# Exploring a nanobody interface on a Phenylobacterium cupin

The target, a cupin domain-containing protein from Phenylobacterium sp.: MPAELTGDIDPTTAWPDNRFAPTANGTSCFVIEVPPDAPYTPPFMHSTETLDYLVVLRGEIYCVLEDGEVLLKTGDICVQRGARHAWSNRTSAPCLLFAVMIDGVSG

The starting nanobody: QVQLVESGGGLVQAGASLRLSCAASGSISDSEGSKMGWYRQAPGKQRELVAAIKSGDDSTNYADSVKGRFTISRDRAKNMVYLQMNSLKPEDTAVYYCNFVEPHFFYSEESWGQGTQVTVSS

Modelled complex:
């Protein structure tokens, strides 16, 4: 299903409470600063019905999958296609990500 | 942001019971992965999980050392979480902390209370 195009609407003002997920048939695009992992909270495994493109702008971060994990360094690109995953910043410094999430369906 | 205040700690003899309370101010999220819990820290030791309750379905998880003796519960209407501690032992002596975790896609937010002291004398 193609993304909905809205000429007069700022998509960031239409974001749901999940602040990052796109509206139905929409897209979201943002930069987020991911702090170091909280000391008592394991990385949260989750999935979304979205196609996600992510680029590490600064620092590094692990993408944790059910069967392993991948370290992403500055300049690396990650494509997530609805798999269960978690993000883990194991450094003492924030990681800066650029992300686009595109509403999709499993299928 | 959620603020948490613990109460109910004190000095008791071994075998006694205590009930800890944690009052939360603000909205407690029922989102996937959100949970409230109790941790404890004895002098010179790392803080450890005691019990947790998931915000969405109230499912519970306990440390092995407290199973069968401690019970976590919540009152959603009052924004309260409780820890009923029965058959207390000297090794349960610690500062007990209430905790709320709200995970997001990229990171989790943790909120902690200031702690309440539980001392169990032999």
């Amino acid at each position: 299903m193609p993304a909905e195009l809205t000429g007069d609407i700022d998509p960031t003002t239409a974001w749901p409470d999940n602040r990052f997920a796109p509206t139905a048939n929409g897209t979201s695009c943002f930069v987020i600063e991911v702090p170091p992992d909280a000391p008592y909270t394991p990385p949260f495994m989750h999935s979304t019905e979205t196609l996600d493109y992510l680029v590490v702008l600064r620092g590094e971060i692990y993408c944790v999958l059910e069967d392993g994990e991948v370290l992403l360094k500055t300049g690396d690109i990650c494509v997530q296609r609805g798999a269960r995953h978690a993000w883990s910043n194991r450094t003492s410094a924030p990681c800066l990500l650029f992300a686009v999430m595109i509403d999709g369906v499993s299928g | 942001q959620v603020q948490l205040v613990e109460s109910g700690g004190g000095l008791v003899q071994a075998g006694a019971s205590l009930r800890l309370s944690c009052a939360a101010s603000g909205s407690i999220s029922d989102s996937e992965g959100s949970k409230m819990g109790w941790y404890r820290q004895a002098p010179g030791k790392q803080r450890e999980l005691v019990a947790a309750i998931k915000s969405g379905d109230d499912s519970t998880n306990y440390a092995d050392s407290v199973k069968g003796r401690f019970t976590i519960s919540r009152d959603r209407a009052k924004n309260m979480v409780y820890l009923q501690m029965n058959s207390l032992k000297p090794e349960d002596t610690a500062v007990y902390y209430c905790n709320f975790v709200e995970p997001h896609f990229f990171y989790s937010e943790e909120s902690w209370g200031q702690g309440t002291q539980v001392t169990v004398s032999s």

The site combined hydrophobic target strand residues, including Phe30, Ile32, Val34, Leu54, Trp87 and Leu97, with loops around Phe20 and from Pro35 to Thr48. The nanobody reached it mainly through CDR3. Numbering is sequential along each chain, with no antibody scheme applied.

All structures were modeled, so every effect on binding described here is a prediction. Each mutant was made from and compared with the best design so far, called the reference. Substituted residues belong to the nanobody, and their contact partners to the target.

## The CDR3 tip and its flanks

The first mutant was Ser55Thr + Asp57Ser + Phe105Pro + Ser108Asn. Phe105 lay against the target's Asn18, Phe20, Ala21, His46, Thr48 and Met101, with a backbone hydrogen bond to His46. Ser108 touched Thr41, while the CDR2 pair had no lasting contacts. It ranked lower than the start. Pro105 only touched His46, and since proline has no backbone NH, the lost hydrogen bond may have contributed.

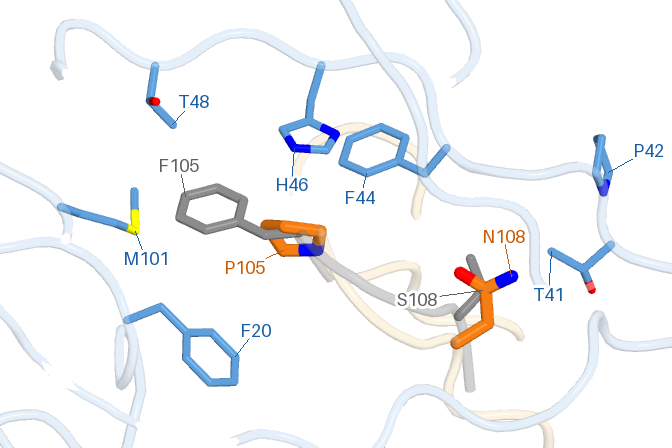
Phe105Pro and Ser108Asn near Phe20, Thr41 and His46, with old side chains in gray, new ones in orange and target residues in blue. Throughout, dashed lines are the polar contacts of just the one model drawn; the discussion ignores those that don't recur across predictions.

His104Lys + Phe105Leu + Phe106Leu + Ser108Asn included both tip phenylalanines. His104 grazed Arg19 and Phe44, and Phe106 sat in a pocket of Phe20, Phe30, Ile32, Val34, Leu54, Trp87 and Leu97. The mutant scored far below the reference, and its placement was unreliable. Leucine may have been too small for that pocket.

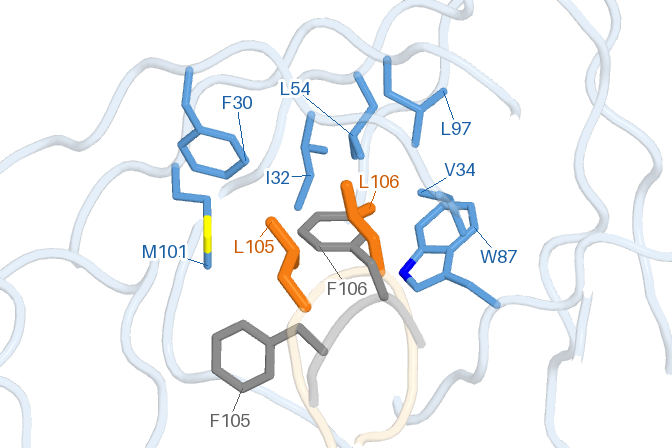
Phe105Leu and Phe106Leu beside Phe30, Trp87, Leu97 and Met101.

In Val101Leu + Phe105Leu + Tyr107Gly + Glu110Leu, the original Val101 touched Thr41 and Tyr107 rested on Ile32 and Pro35. Glu110 met Ala38 and hydrogen-bonded to Thr41 and the backbone of Tyr40 and Thr41. The combination was predicted to impair binding severely. No dependable complex emerged, plausibly because aromatic packing and polar anchoring were removed together.

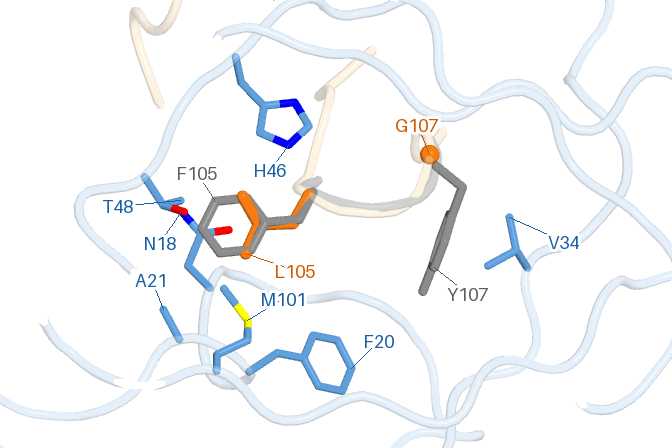
Phe105Leu and Tyr107Gly near Phe20, Val34 and His46.

Asp30Glu + His104Asn + Phe105Asp changed a noncontacting CDR1 residue, the lightly engaged His104 and the broadly packed Phe105. It ranked higher and became the reference. Asn104 now leaned on Phe20, and Tyr107 reached Val34. Asp105 kept only Phe20 and the His46 backbone bond, so a ring there was apparently dispensable, though the contacts do not fully explain the gain.

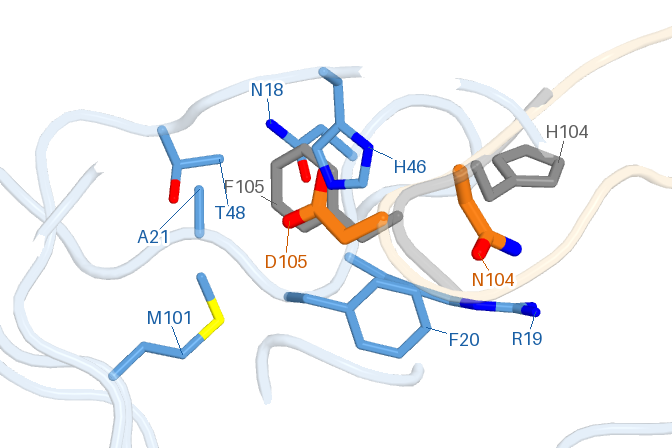
Phe105Asp and His104Asn among Arg19, Phe20 and His46.

## CDR1 and the returning side of CDR3

Next came Ser29Thr + Glu32Leu + Glu110Arg. Ser29 brushed Asp17, Glu32 lay against Phe44, and Glu110 held the Tyr40–Thr41 loop. The mutant was predicted to bind far more weakly and could not be placed reliably. Arginine cannot accept hydrogen bonds from backbone amides as a carboxylate can, a likely part of the problem.

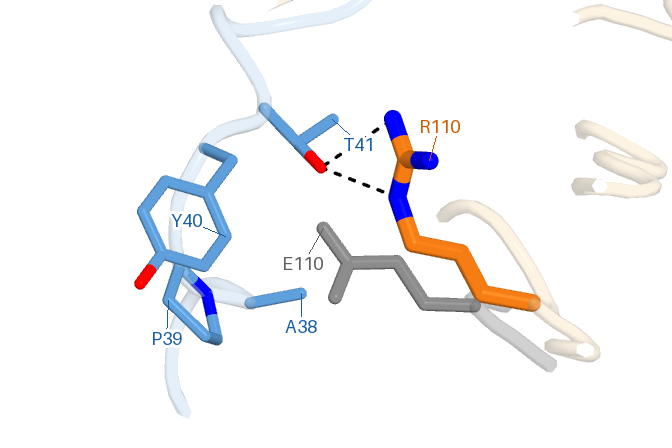
Glu110Arg beside Ala38, Pro39, Tyr40 and Thr41.

Met36Leu + Glu109Gln altered a CDR1 residue with no stable target contact and a glutamate that formed a salt bridge with Arg19. The pair was expected to enhance affinity and was carried forward. Neither new residue engaged the target steadily. Phe106 picked up Val34, while Tyr107 lost Ile32 and a hydrogen bond to Arg19. The salt bridge seemed unnecessary, but the source of the gain was unclear.

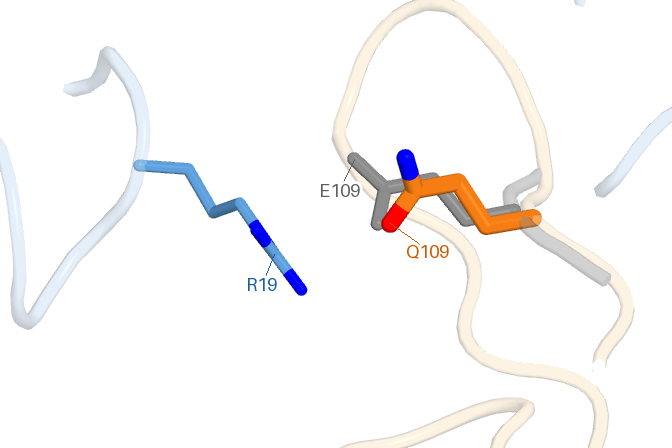
Glu109Gln and the target's Arg19.

Glu32Ile + Gly33Phe replaced one residue resting on Phe44 and another just skimming it. This mutant scored below the reference. Phe33 met Phe44, but Ile32 had no lasting contact, suggesting that the added ring did not make up for the glutamate or for glycine's flexibility.

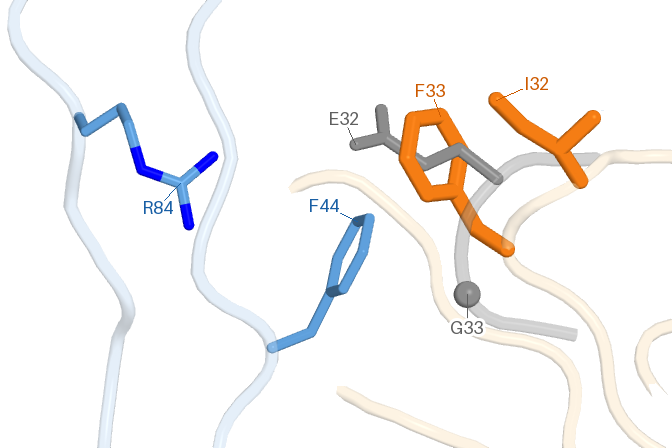
Gly33Phe and Glu32Ile near Phe44 and Arg84.

Tyr107Leu + Glu110Arg exchanged the ring lying on Val34 and Pro35 and the carboxylate bonded to Tyr40 and Thr41. It ranked much lower, without a trustworthy binding arrangement. Arg110 was again a suspect, although the smaller side chain at 107 could also have mattered.

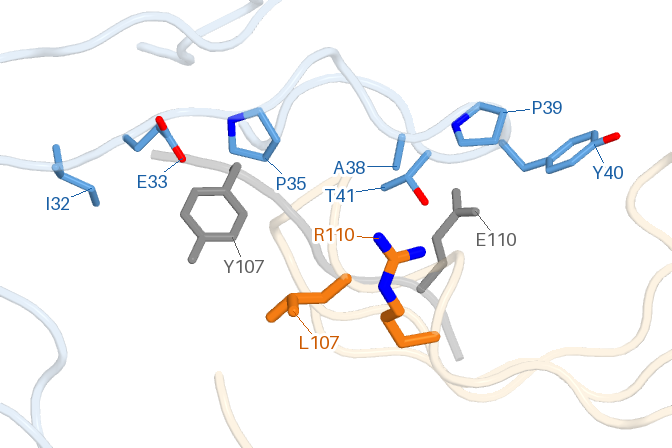
Glu110Arg and Tyr107Leu laid onto the reference's pose, near Ile32, Pro35, Tyr40 and Thr41.

## The His46 surface and the hydrophobic pocket

Lys35Tyr + Pro103Ser + Asp105Trp + Ser108Asn followed. Lys35 had no steady partner, Pro103 touched Phe44, Asp105 met Phe20 and His46, and Ser108 touched Thr41. The set was predicted to improve binding and became the reference.

Trp105 covered the surface that Phe105 had occupied and kept the His46 backbone bond. Asn108 added a hydrogen bond to the Pro42 backbone, Ser103 stayed on Phe44, and Tyr35 grazed Thr41. Elsewhere, Tyr107 regained Ile32 and Glu110 reached Pro39, while framework Tyr39 lost Tyr40. The broad indole and the extra bond probably helped, but neither was isolated, and Asn108 had also appeared in lower-ranking mutants.

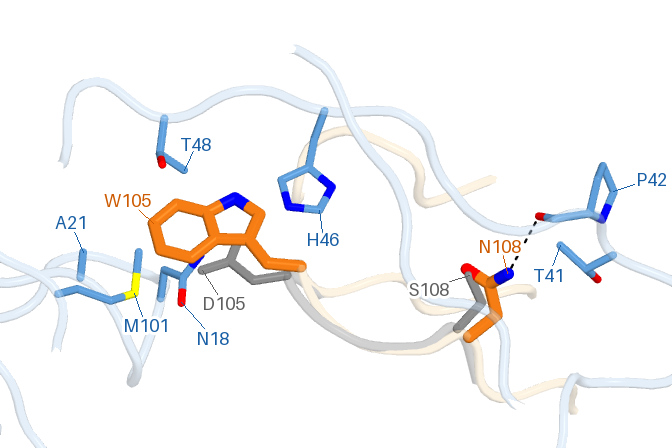
Asp105Trp and Ser108Asn with Asn18, Thr41, Pro42, His46 and Met101.

Phe106Asp + Tyr107Trp changed the pocket phenylalanine and its neighbor, which now lay on Ile32, Val34 and Pro35 and hydrogen-bonded to Arg19. The mutant was expected to reduce affinity sharply, and its position on the target was uncertain. Burying a charge among hydrophobic side chains would be costly, the most natural explanation.

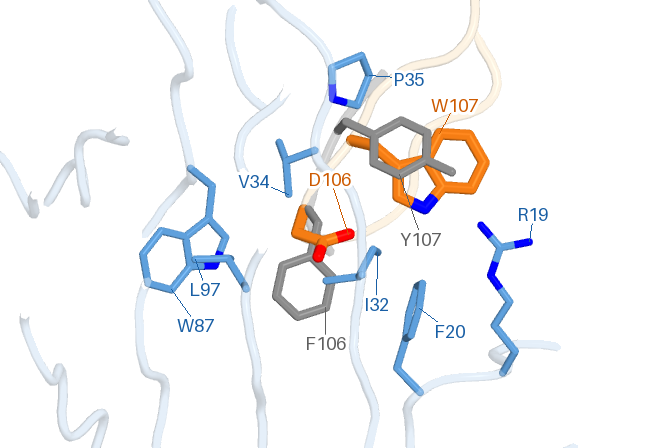
Phe106Asp and Tyr107Trp overlaid on the reference's pose, near Arg19, Phe20, Trp87 and Leu97.

Asn104Lys + Trp105Arg + Glu110Gly replaced the asparagine on Phe20, the indole beside His46 and the glutamate on Ala38 through Thr41. It scored far below the reference and gave no credible complex. Glycine removed the carboxylate's hydrogen bonds, and the new positive charges may have been unwelcome near Arg19.

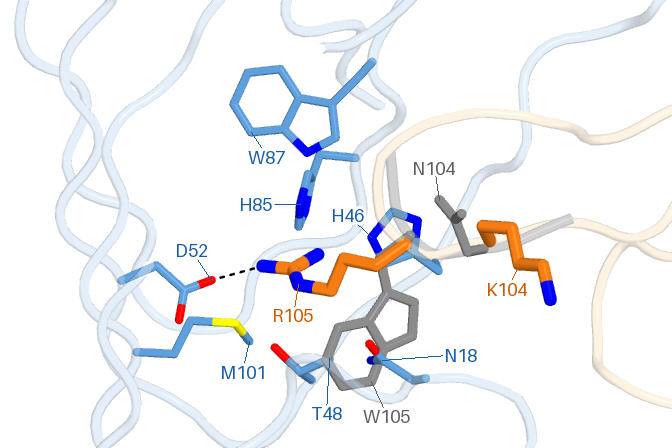
Trp105Arg and Asn104Lys near Asn18, His46, Asp52 and Met101.

## Around the Tyr40–Thr41 loop

Gly33Ser + Asn104Tyr + Tyr107Asn + Asn108Arg involved residues contacting Phe44, Phe20, the Ile32–Pro35 stretch and Thr41–Pro42, respectively. Much weaker binding was predicted. With no reliable placement, the cause stayed open, though lost aromatic packing at 107 and crowding at 104 or 108 were plausible.

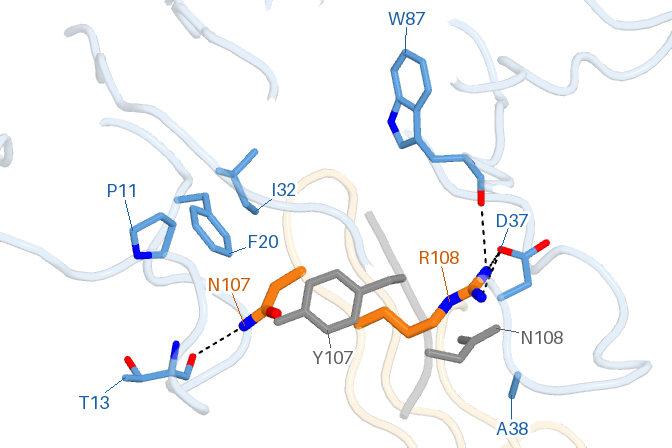
Asn108Arg and Tyr107Asn near Phe20, Ile32, Asp37 and Ala38.

Tyr107Phe + Asn108His + Glu110Asp altered the side chains hydrogen-bonded to Arg19, Pro42 and Tyr40–Thr41, respectively. It ranked far lower. Phe107 kept Ile32 and Pro35 but lost Val34 and Arg19. His108 spread onto Asp37, Ala38 and Pro43 and bonded to the backbone of Ala38 and Thr41, and Gln109 reached Pro35. Asp110 touched only Ala38, suggesting that the right charge was insufficient without glutamate's reach.

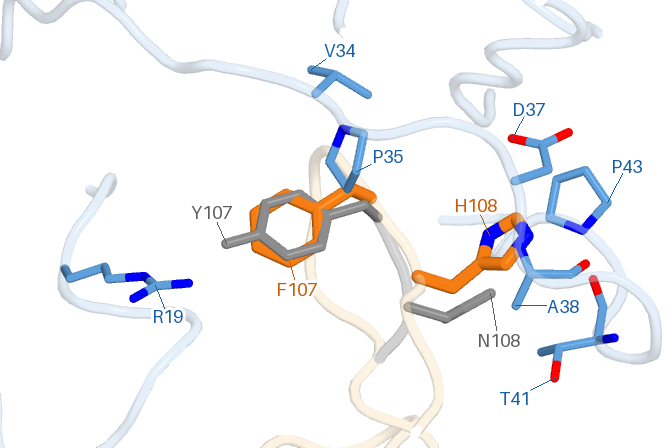
Asn108His and Tyr107Phe with Arg19, Pro35, Ala38 and Thr41.

Asn104Gly + Trp105His + Phe106Met + Glu110Leu rewrote the tip around Phe20 and the pocket, plus the glutamate on Thr41. A large drop in affinity was expected, and the modeled complex was doubtful. Smaller or more flexible tip residues probably fitted less snugly, and leucine offered no side-chain hydrogen bonds.

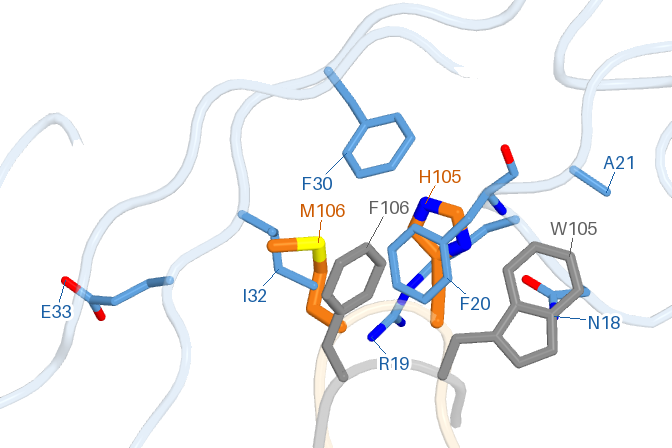
Phe106Met and Trp105His placed on the reference's pose, near Asn18, Phe20, Phe30 and Ile32.

Val101Ala + Glu110Ile changed residues that both contacted Thr41. The mutant scored well below the reference, with no convincing placement. Since the tip sequence was intact, the Tyr40–Thr41 contacts appeared important in their own right.

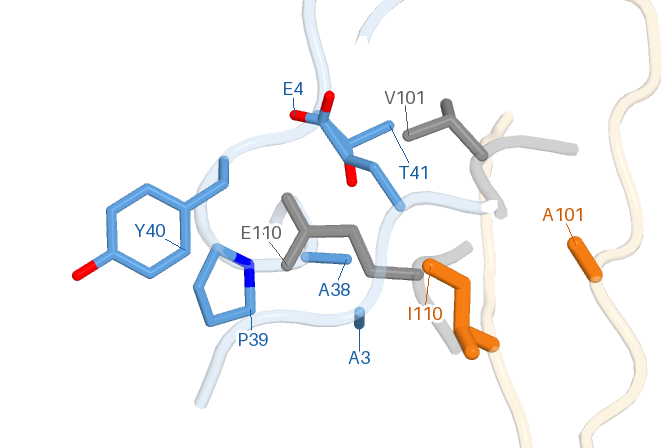
Glu110Ile and Val101Ala near Ala38, Tyr40 and Thr41.

In Tyr35Arg + Ser103Pro + Trp105Pro + Gln109Leu, the outgoing Tyr35 skimmed Thr41, Ser103 touched Phe44, Trp105 spanned the His46 surface, and Gln109 had no steady partner. The mutant was predicted to bind much more weakly. Pro105 kept just Phe20 and His46, and Glu110 lost Pro39 and Tyr40, including the Tyr40 hydrogen bond. The His46 backbone bond survived this time, so it alone could not explain proline's showing. Prolines at 103 and 105 may have distorted CDR3.

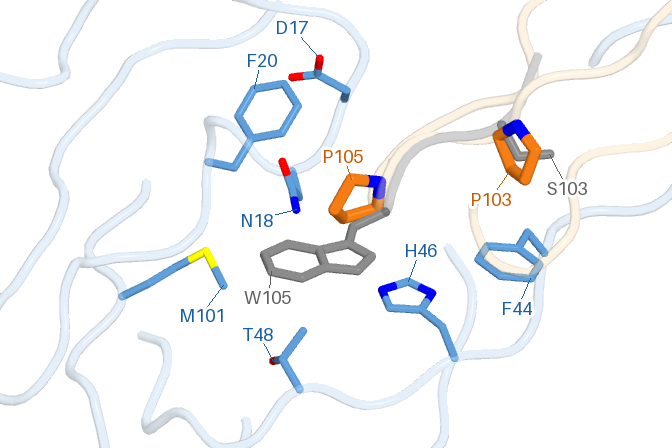
Trp105Pro and Ser103Pro near Phe20, Phe44 and His46.

## What the target favors

The best design was the reference established by Lys35Tyr + Pro103Ser + Asp105Trp + Ser108Asn, which also carried Asp30Glu, His104Asn, Met36Leu and Glu109Gln. It ranked far higher than the start, with a confidently modeled interface.

Its sequence: QVQLVESGGGLVQAGASLRLSCAASGSISESEGSYLGWYRQAPGKQRELVAAIKSGDDSTNYADSVKGRFTISRDRAKNMVYLQMNSLKPEDTAVYYCNFVESNWFYNQESWGQGTQVTVSS

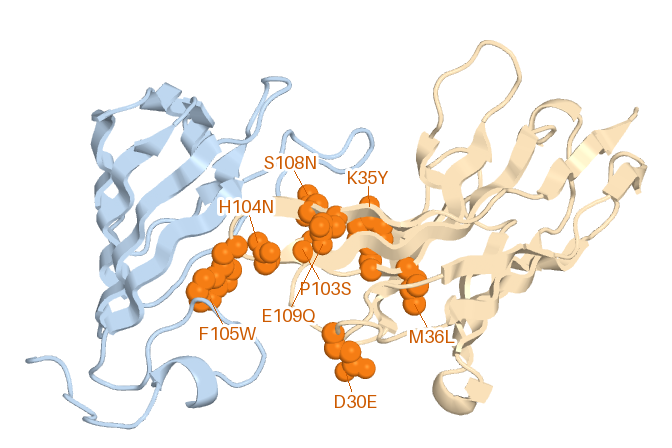
The final complex, with the target in pale blue, the nanobody in pale orange and side chains that differ from the start as orange spheres.

The predictions favored keeping the nanobody's Phe106 in the hydrophobic pocket, Tyr107 across the target's Ile32–Pro35 stretch, and Glu110 long and acidic enough to hydrogen-bond with Tyr40 and Thr41. Every mutant altering any of them ranked far lower, although always with other substitutions present.

Position 105 was more tolerant: the best design used tryptophan, but aspartate also featured in an improvement, and both kept the backbone bond to His46. Asparagine fitted at 104 against Phe20 and at 108 against Pro42. The nanobody's Glu32 and Ser103 supported the target's Phe44, while its Val101 met Thr41 and framework Arg47 and Trp112 met Tyr40.

The models argued against proline at 105, charged or aliphatic residues at 106, and shortening, neutralizing or reversing the charge at 110. They did not require a salt bridge from position 109 to Arg19.